Designing a minibinder against a streptococcal cupin

The site on this cupin, a protein from an unclassified Streptococcus, mixes greasy and polar chemistry. Valines, prolines and tyrosines on its strands and loops lie among lysines, histidines and a glutamate. A binder has to cover the nonpolar surface without leaving the polar groups short of partners.

Target sequence: MNKNNLFKIINIKELTDVKTPYGWVKPILKNFYLSTTPDFTFGISSLNSGKSQELLHEFSDEIIICISGEFNIYVNNIKYDIHEEECVFIPKGQAYKIENETNAEVKVIYIAFPLAPNPKLGHTYIEKG

Starting binder, a helical protein of 91 residues: SSEEVKKFVEELEEFFEETGDTKKLAELVKNYIEEKGATKEEIEEIVEDMIEFLAMLDVKAVVDFLDYLDEMGAINAEDFRQTAAIAVSQY

Computed backbone of the complex, before any changes:
Amino acid sequence: MNKNNLFKIINIKELTDVKTPYGWVKPILKNFYLSTTPDFTFGISSLNSGKSQELLHEFSDEIIICISGEFNIYVNNIKYDIHEEECVFIPKGQAYKIENETNAEVKVIYIAFPLAPNPKLGHTYIEKG
Amino acid sequence: SSEEVKKFVEELEEFFEETGDTKKLAELVKNYIEEKGATKEEIEEIVEDMIEFLAMLDVKAVVDFLDYLDEMGAINAEDFRQTAAIAVSQY
Repeated sequence: MNKNNLFKIINIKELTDVKTPYGWVKPILKNFYLSTTPDFTFGISSLNSGKSQELLHEFSDEIIICISGEFNIYVNNIKYDIHEEECVFIPKGQAYKIENETNAEVKVIYIAFPLAPNPKLGHTYIEKG
Repeated sequence: SSEEVKKFVEELEEFFEETGDTKKLAELVKNYIEEKGATKEEIEEIVEDMIEFLAMLDVKAVVDFLDYLDEMGAINAEDFRQTAAIAVSQY
């Protein structure tokens, strides 16, 4: 933990977004720390219409909070509808897939902990036959 | 060669740590690709390793690096969007 961190407010709208195939992501936590961060991360993500690849996090549990819109999550080939203000816990090793079936932008907060040893190990994509 | 690529990436990392110059970083990658006749696999290795490195330091640098390379015609930035998103979301 950083010894010299100060009280800080940030405007998420002003943060740089990173484009994804189906939206964008804005990591947030690092904006509060001068150097090293705690052993977790969180950010905000936008999901446009479409379906993600199926993936799992080998090292991290994940929490996903729907803050705007609604989306579907597939776990063990079962579809669950996630509405605004609903929260999902995905334990490490659990494969899942996310889909926005609507024409509206969906925004979620994601929290993952602990961090993977390096970014390449943070996601494992699953190819379905 | 893979060893040659790894050495080049290390030199890029040192350059960026010293300068913070994302545009020049992209120019160095573009020049290497063109002068060495880098294979598709070598280009992917260089760009992905730089994304991972930059993501640890500066999210804006990741975006700018890819955009500069795309503007220069060295890569198609769309091929790297998912890699970039993964890298930045882990920090």

Every structure here is a prediction, and every binding outcome is inferred from those predictions, not measured. Each round mutates the working design, the best so far, and is judged against it. Mutated positions belong to the binder, and the residues they contact belong to the target.

1. E52Q and Y91V alter helix 3 and the binder's terminal residue. E52 lies against target P119 and K120, and Y91 rests on P119. The pair is computed to be roughly neutral and is not kept. Q52 retains both neighbors, while V91 shifts to K30 and makes a backbone hydrogen bond to T41. The new contacts may simply offset the lost one.

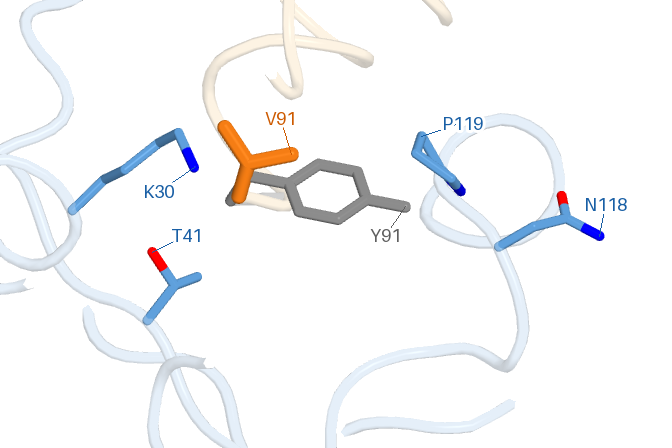
Y91V near target K30, T41, N118 and P119, with the old side chain in gray, the new one in orange and target residues in blue. The close-ups each come from a single predicted structure, whose polar contacts are dashed; the discussion ignores those that don't recur across predictions.

2. R81Y and Y91F come together. R81, in helix 5, lies against target K19, putting like charges close, and Y91 still rests on P119. The mutations are expected to enhance affinity and enter the working design. Y81 covers K19 and T20 without the repulsion. F91 settles among T41, H57, E62, Y110, A112 and H123, with a backbone hydrogen bond to H123. Removing the hydroxyl may let the ring enter this pocket, but either mutation could account for the gain.

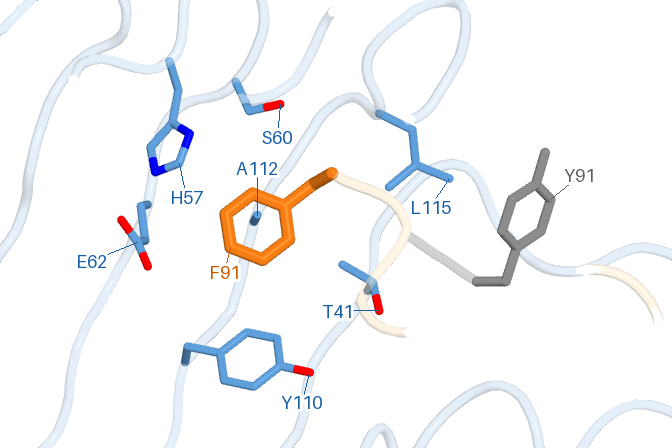
Y91F with target T41, H57, E62, Y110 and A112, the old binder overlaid on the new pose.

3. S89M replaces a helix 5 serine whose backbone hydrogen-bonds to target T41. This is computed to be favorable and is carried forward. M89 lies against V25 and Y110, and its long, flexible, nonpolar side chain probably covers these strand residues better than serine can.

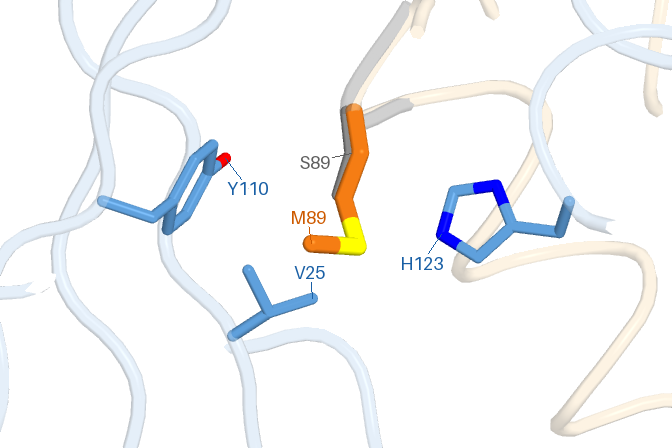
S89M with target V25, Y110 and H123.

4. Q82I puts a branched hydrocarbon in helix 5, where glutamine touches target P21 and Y125. It is expected to reduce affinity, so Q82 stays. I82 has the same neighbors, and the contacts do not explain the loss.

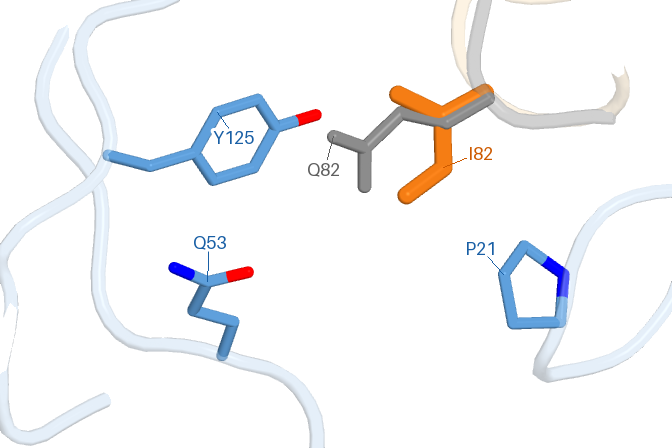
Q82I with target P21, Q53 and Y125.

5. I86N and M89S make helix 5 more polar. I86 sits against target P119, H123 and Y125, and M89 against V25 and Y110. The combination is computed to be unfavorable and is dropped. N86 hydrogen-bonds to H123 and Y125, but S89 no longer reaches V25, and binder F91 loses H57, E62 and Y110. The new bonds apparently fail to repay the lost packing. Since M89S undoes an earlier gain, the effect of N86 itself is uncertain.

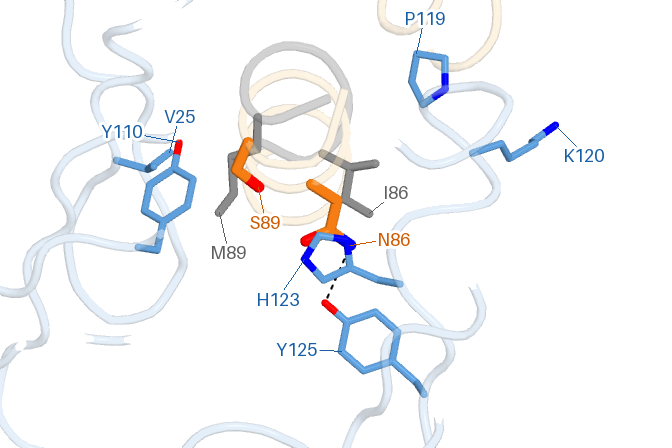
I86N and M89S with target V25, Y110, P119, H123 and Y125.

6. A85M lengthens a helix 5 side chain that touches only target T20. It is expected to enhance affinity greatly and joins the working design. M85 reaches Y22 as well as T20, while binder Y81 picks up P21 and F91 gains a backbone hydrogen bond to target S60. Methionine likely fills space along this loop that alanine leaves empty, laying nonpolar surface against the tyrosine.

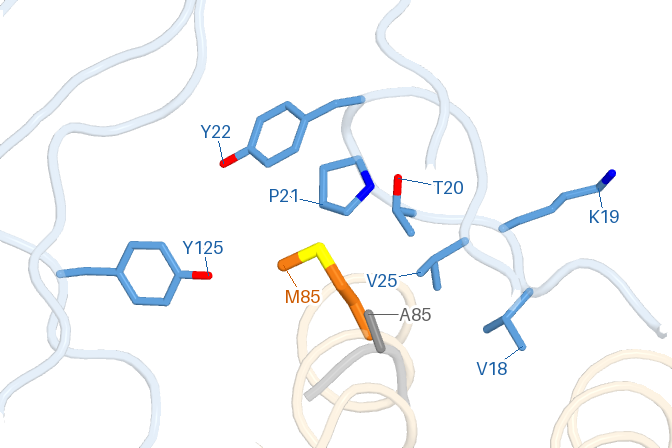
A85M with target T20, P21, Y22 and V25.

7. A55V is paired with Q82E. In helix 3, A55 makes a backbone hydrogen bond to target K30, while Q82 touches P21 and Y125. The result is computed to be strongly unfavorable, and neither is kept. V55 loses the bond and only grazes K30 and P119. E82 hydrogen-bonds to Y125 but leaves P21, and binder F91 loses target H57 and S60. Added bulk at 55 or charge at 82 could be shifting the binder.

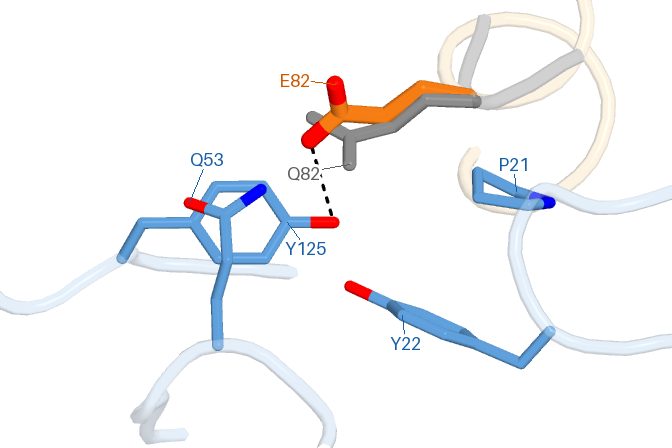
Q82E with target P21, Y22, Q53 and Y125.

8. E52Q returns, now with Q90Y. In the working design E52 forms a salt bridge with target K120, and Q90, in the terminal loop, lies against K30 and P119. These mutations are expected to reduce affinity sharply and are set aside. Q52 touches P119 but has no salt bridge. Y90 enters the pocket of H57, E62, A112 and H123, hydrogen-bonding to E62, while binder F91 loses H57, S60 and E62. The rings appear to compete for one site, though the lost salt bridge may also matter.

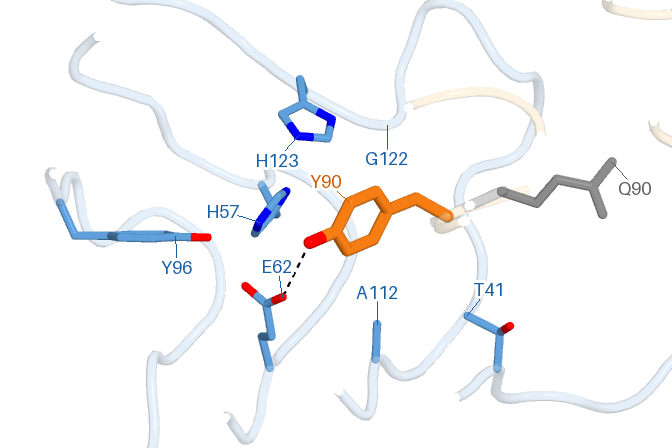
Q90Y with target H57, E62, A112, G122 and H123.

9. M85N puts a short amide in place of the methionine lying on target T20 and Y22. The swap is computed to be highly unfavorable, and M85 stays. No reliable binding pose emerges, so new contacts cannot be described. Asparagine is plausibly too short and polar to stand in for methionine.

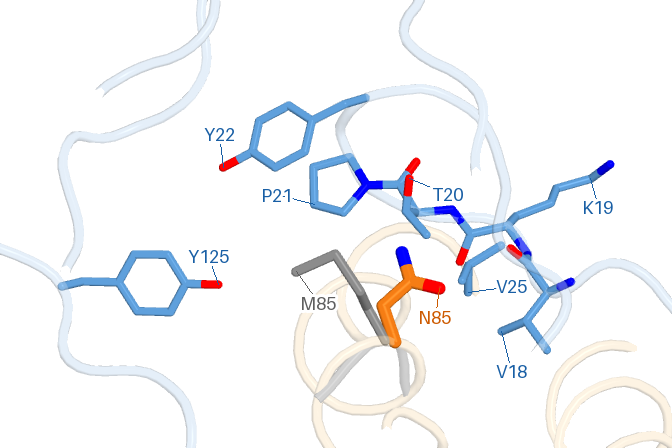
M85N with target T20, P21 and Y22, the variant overlaid on the earlier design's pose.

10. L57R and A84Y change two peripheral positions. Binder L57, in helix 3, just brushes target K30, and A84, in helix 5, just brushes V18. A large reduction in affinity is expected, and both are discarded. R57 hardly meets the target, skimming L34. Y84 lies on V18 and K19, but binder Q82 loses P21 and M85 loses Y22. The new ring may push the helix off this loop, although the arginine could also be responsible.

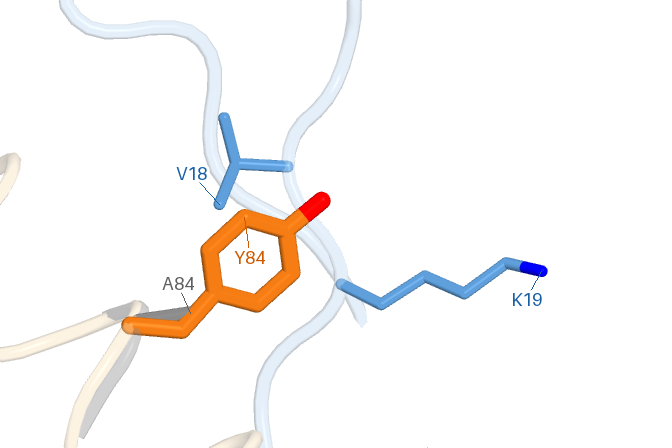
A84Y with target V18 and K19.

11. V63F enlarges a helix 4 residue nestled against target T16 and V18. It is computed to be very unfavorable, so valine remains. The variant cannot be placed on the target with confidence. A space that suits valine may have no room for a ring.

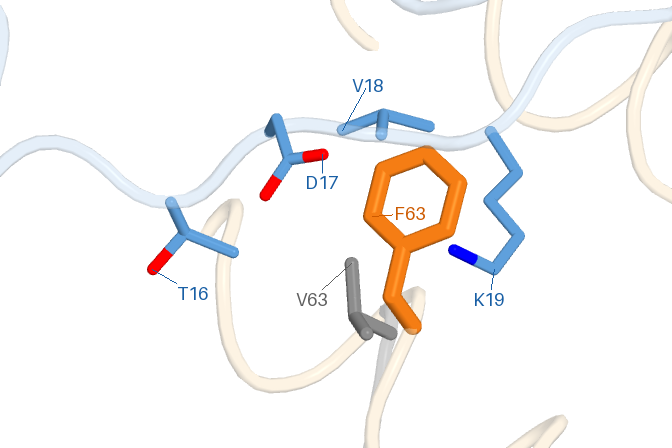
V63F with target T16, D17, V18 and K19, the variant overlaid on the earlier design's pose.

12. M85S puts a small hydroxyl side chain where methionine spans target T20 and Y22. This is expected to reduce affinity substantially and is not adopted. S85 reaches only T20. Binder Y81 loses P21, and F91 loses its backbone bonds to target S60 and A116. As with alanine and asparagine, insufficient reach is a likely cause.

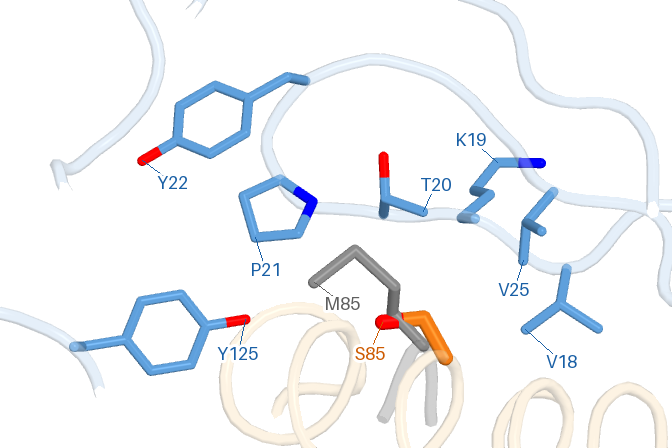
M85S with target T20, P21, Y22 and V25.

13. M89Q and F91K introduce an amide and a positive charge. In the working design M89 touches target V25, Y110 and H123, with a backbone bond to T41. F91 sits among H57, E62, Y110, A112, G122 and H123. Together the mutations are computed to be strongly unfavorable and are left behind. Q89 keeps V25 and Y110 and hydrogen-bonds to H123, but K91 leaves the pocket and merely skims K30. The vacated pocket is the likelier cause, though the two effects are not separated.

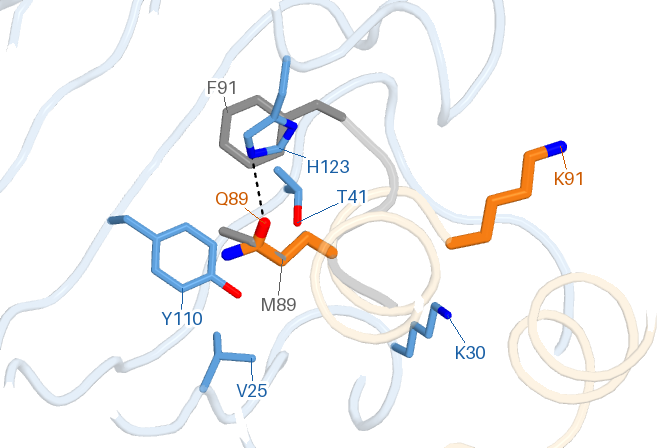
M89Q and F91K with target V25, K30, Y110 and H123, the old binder overlaid on the new pose.

14. M89G removes the side chain that covers target V25, Y110 and H123. Affinity is expected to fall, and M89 is retained. G89 scarcely meets T41 and Y110, while binder M85 loses Y22 and I86 loses Y125. Like serine, glycine probably leaves the strand surface underfilled, and it may also loosen the end of the helix.

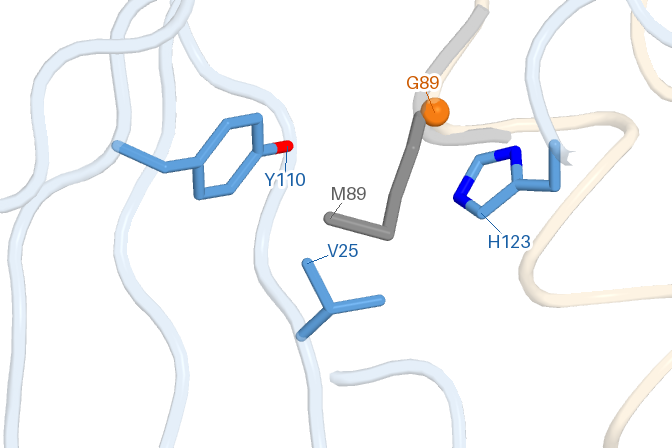
M89G with target V25, Y110 and H123.

15. K60E accompanies Q90Y. Binder K60, in helix 4, makes only glancing contact with target T16, and Q90 rests on K30 and P119. The pair is computed to be markedly unfavorable and is not carried forward. E60 stays at the fringe. Y90 moves onto G122 and H123, and binder F91 again loses target H57, S60 and E62. The repeat suggests that tyrosine at 90 dislodges its neighbor, although Q90Y is never tested alone.

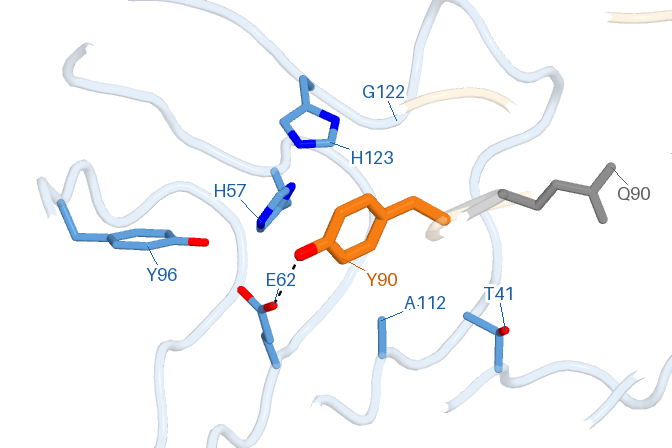
Q90Y with target H57, E62, G122 and H123.

16. V63Y and M85T replace the valine on target T16 and V18 and the methionine on T20 and Y22. They are expected to reduce affinity severely, leaving the working design unchanged. The prediction yields no trustworthy pose. Either could suffice, given the earlier results for a ring at 63 and short polar residues at 85.

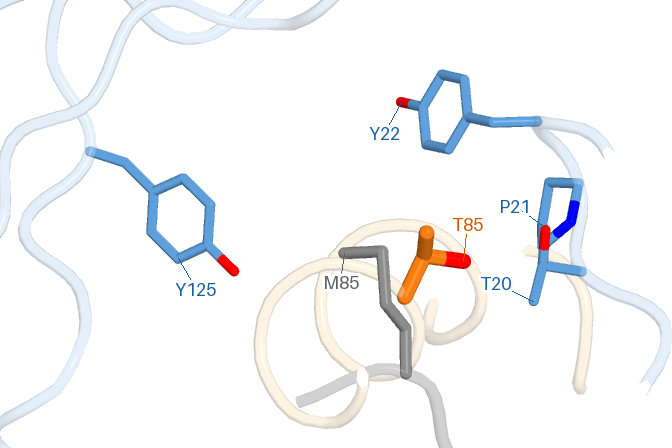
M85T with target T20, P21, Y22 and Y125.

17. A55E adds length and negative charge where alanine's backbone hydrogen-bonds to target K30. This is computed to be highly unfavorable, and A55 stays. No dependable pose is found, despite the nearby lysine's opposite charge. Taken with the valine variant, this hints at little room for a larger side chain.

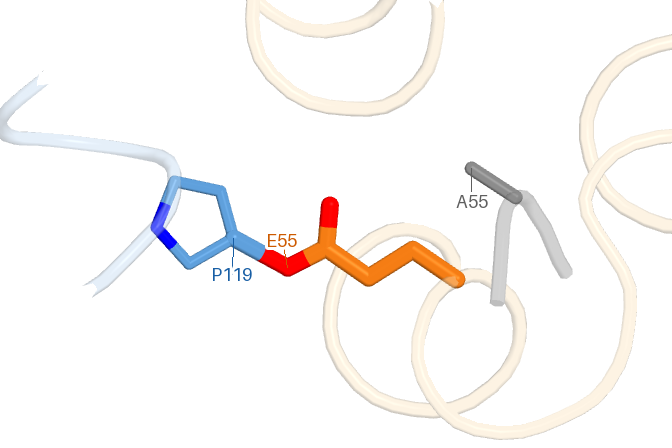
A55E with target P119.

The best design overall is the working design from round 6, carrying R81Y, A85M, S89M and Y91F. Its interface is predicted with confidence, and it is expected to bind far more strongly than the starting binder.

Final sequence: SSEEVKKFVEELEEFFEETGDTKKLAELVKNYIEEKGATKEEIEEIVEDMIEFLAMLDVKAVVDFLDYLDEMGAINAEDFYQTAMIAVMQF

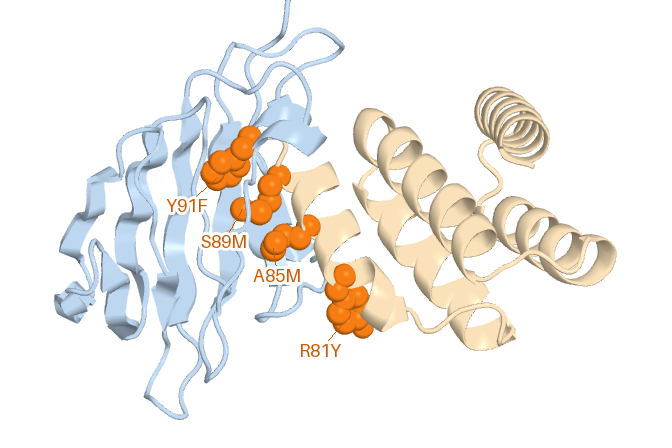
The whole final complex, with the target in pale blue, the binder in pale orange and side chains that differ from the start as orange spheres.

The predictions favor an interface carried by binder helix 5 and the terminal loop. The clearest preferences are for a long nonpolar side chain, here methionine, at 85 against target T20 and Y22 and at 89 against V25 and Y110. They also favor phenylalanine at 91 in the pocket around H57, Y110 and H123, and tyrosine at 81 beside K19, though these two gains are not separated. Binder V59, V63, I86 and V88 supply further nonpolar packing, Q82 is preferred to isoleucine beside Y125, and E52 pairs with target K120.

The predictions argue against short polar residues at 85, serine or glycine at 89, a ring at 63 and glutamate at 55. On evidence from paired mutations only, they also discourage lysine at 91 and tyrosine at 84 or 90. In these models, added hydrogen bonds or contacts do not make up for disturbing the packing at 85, 89 and 91.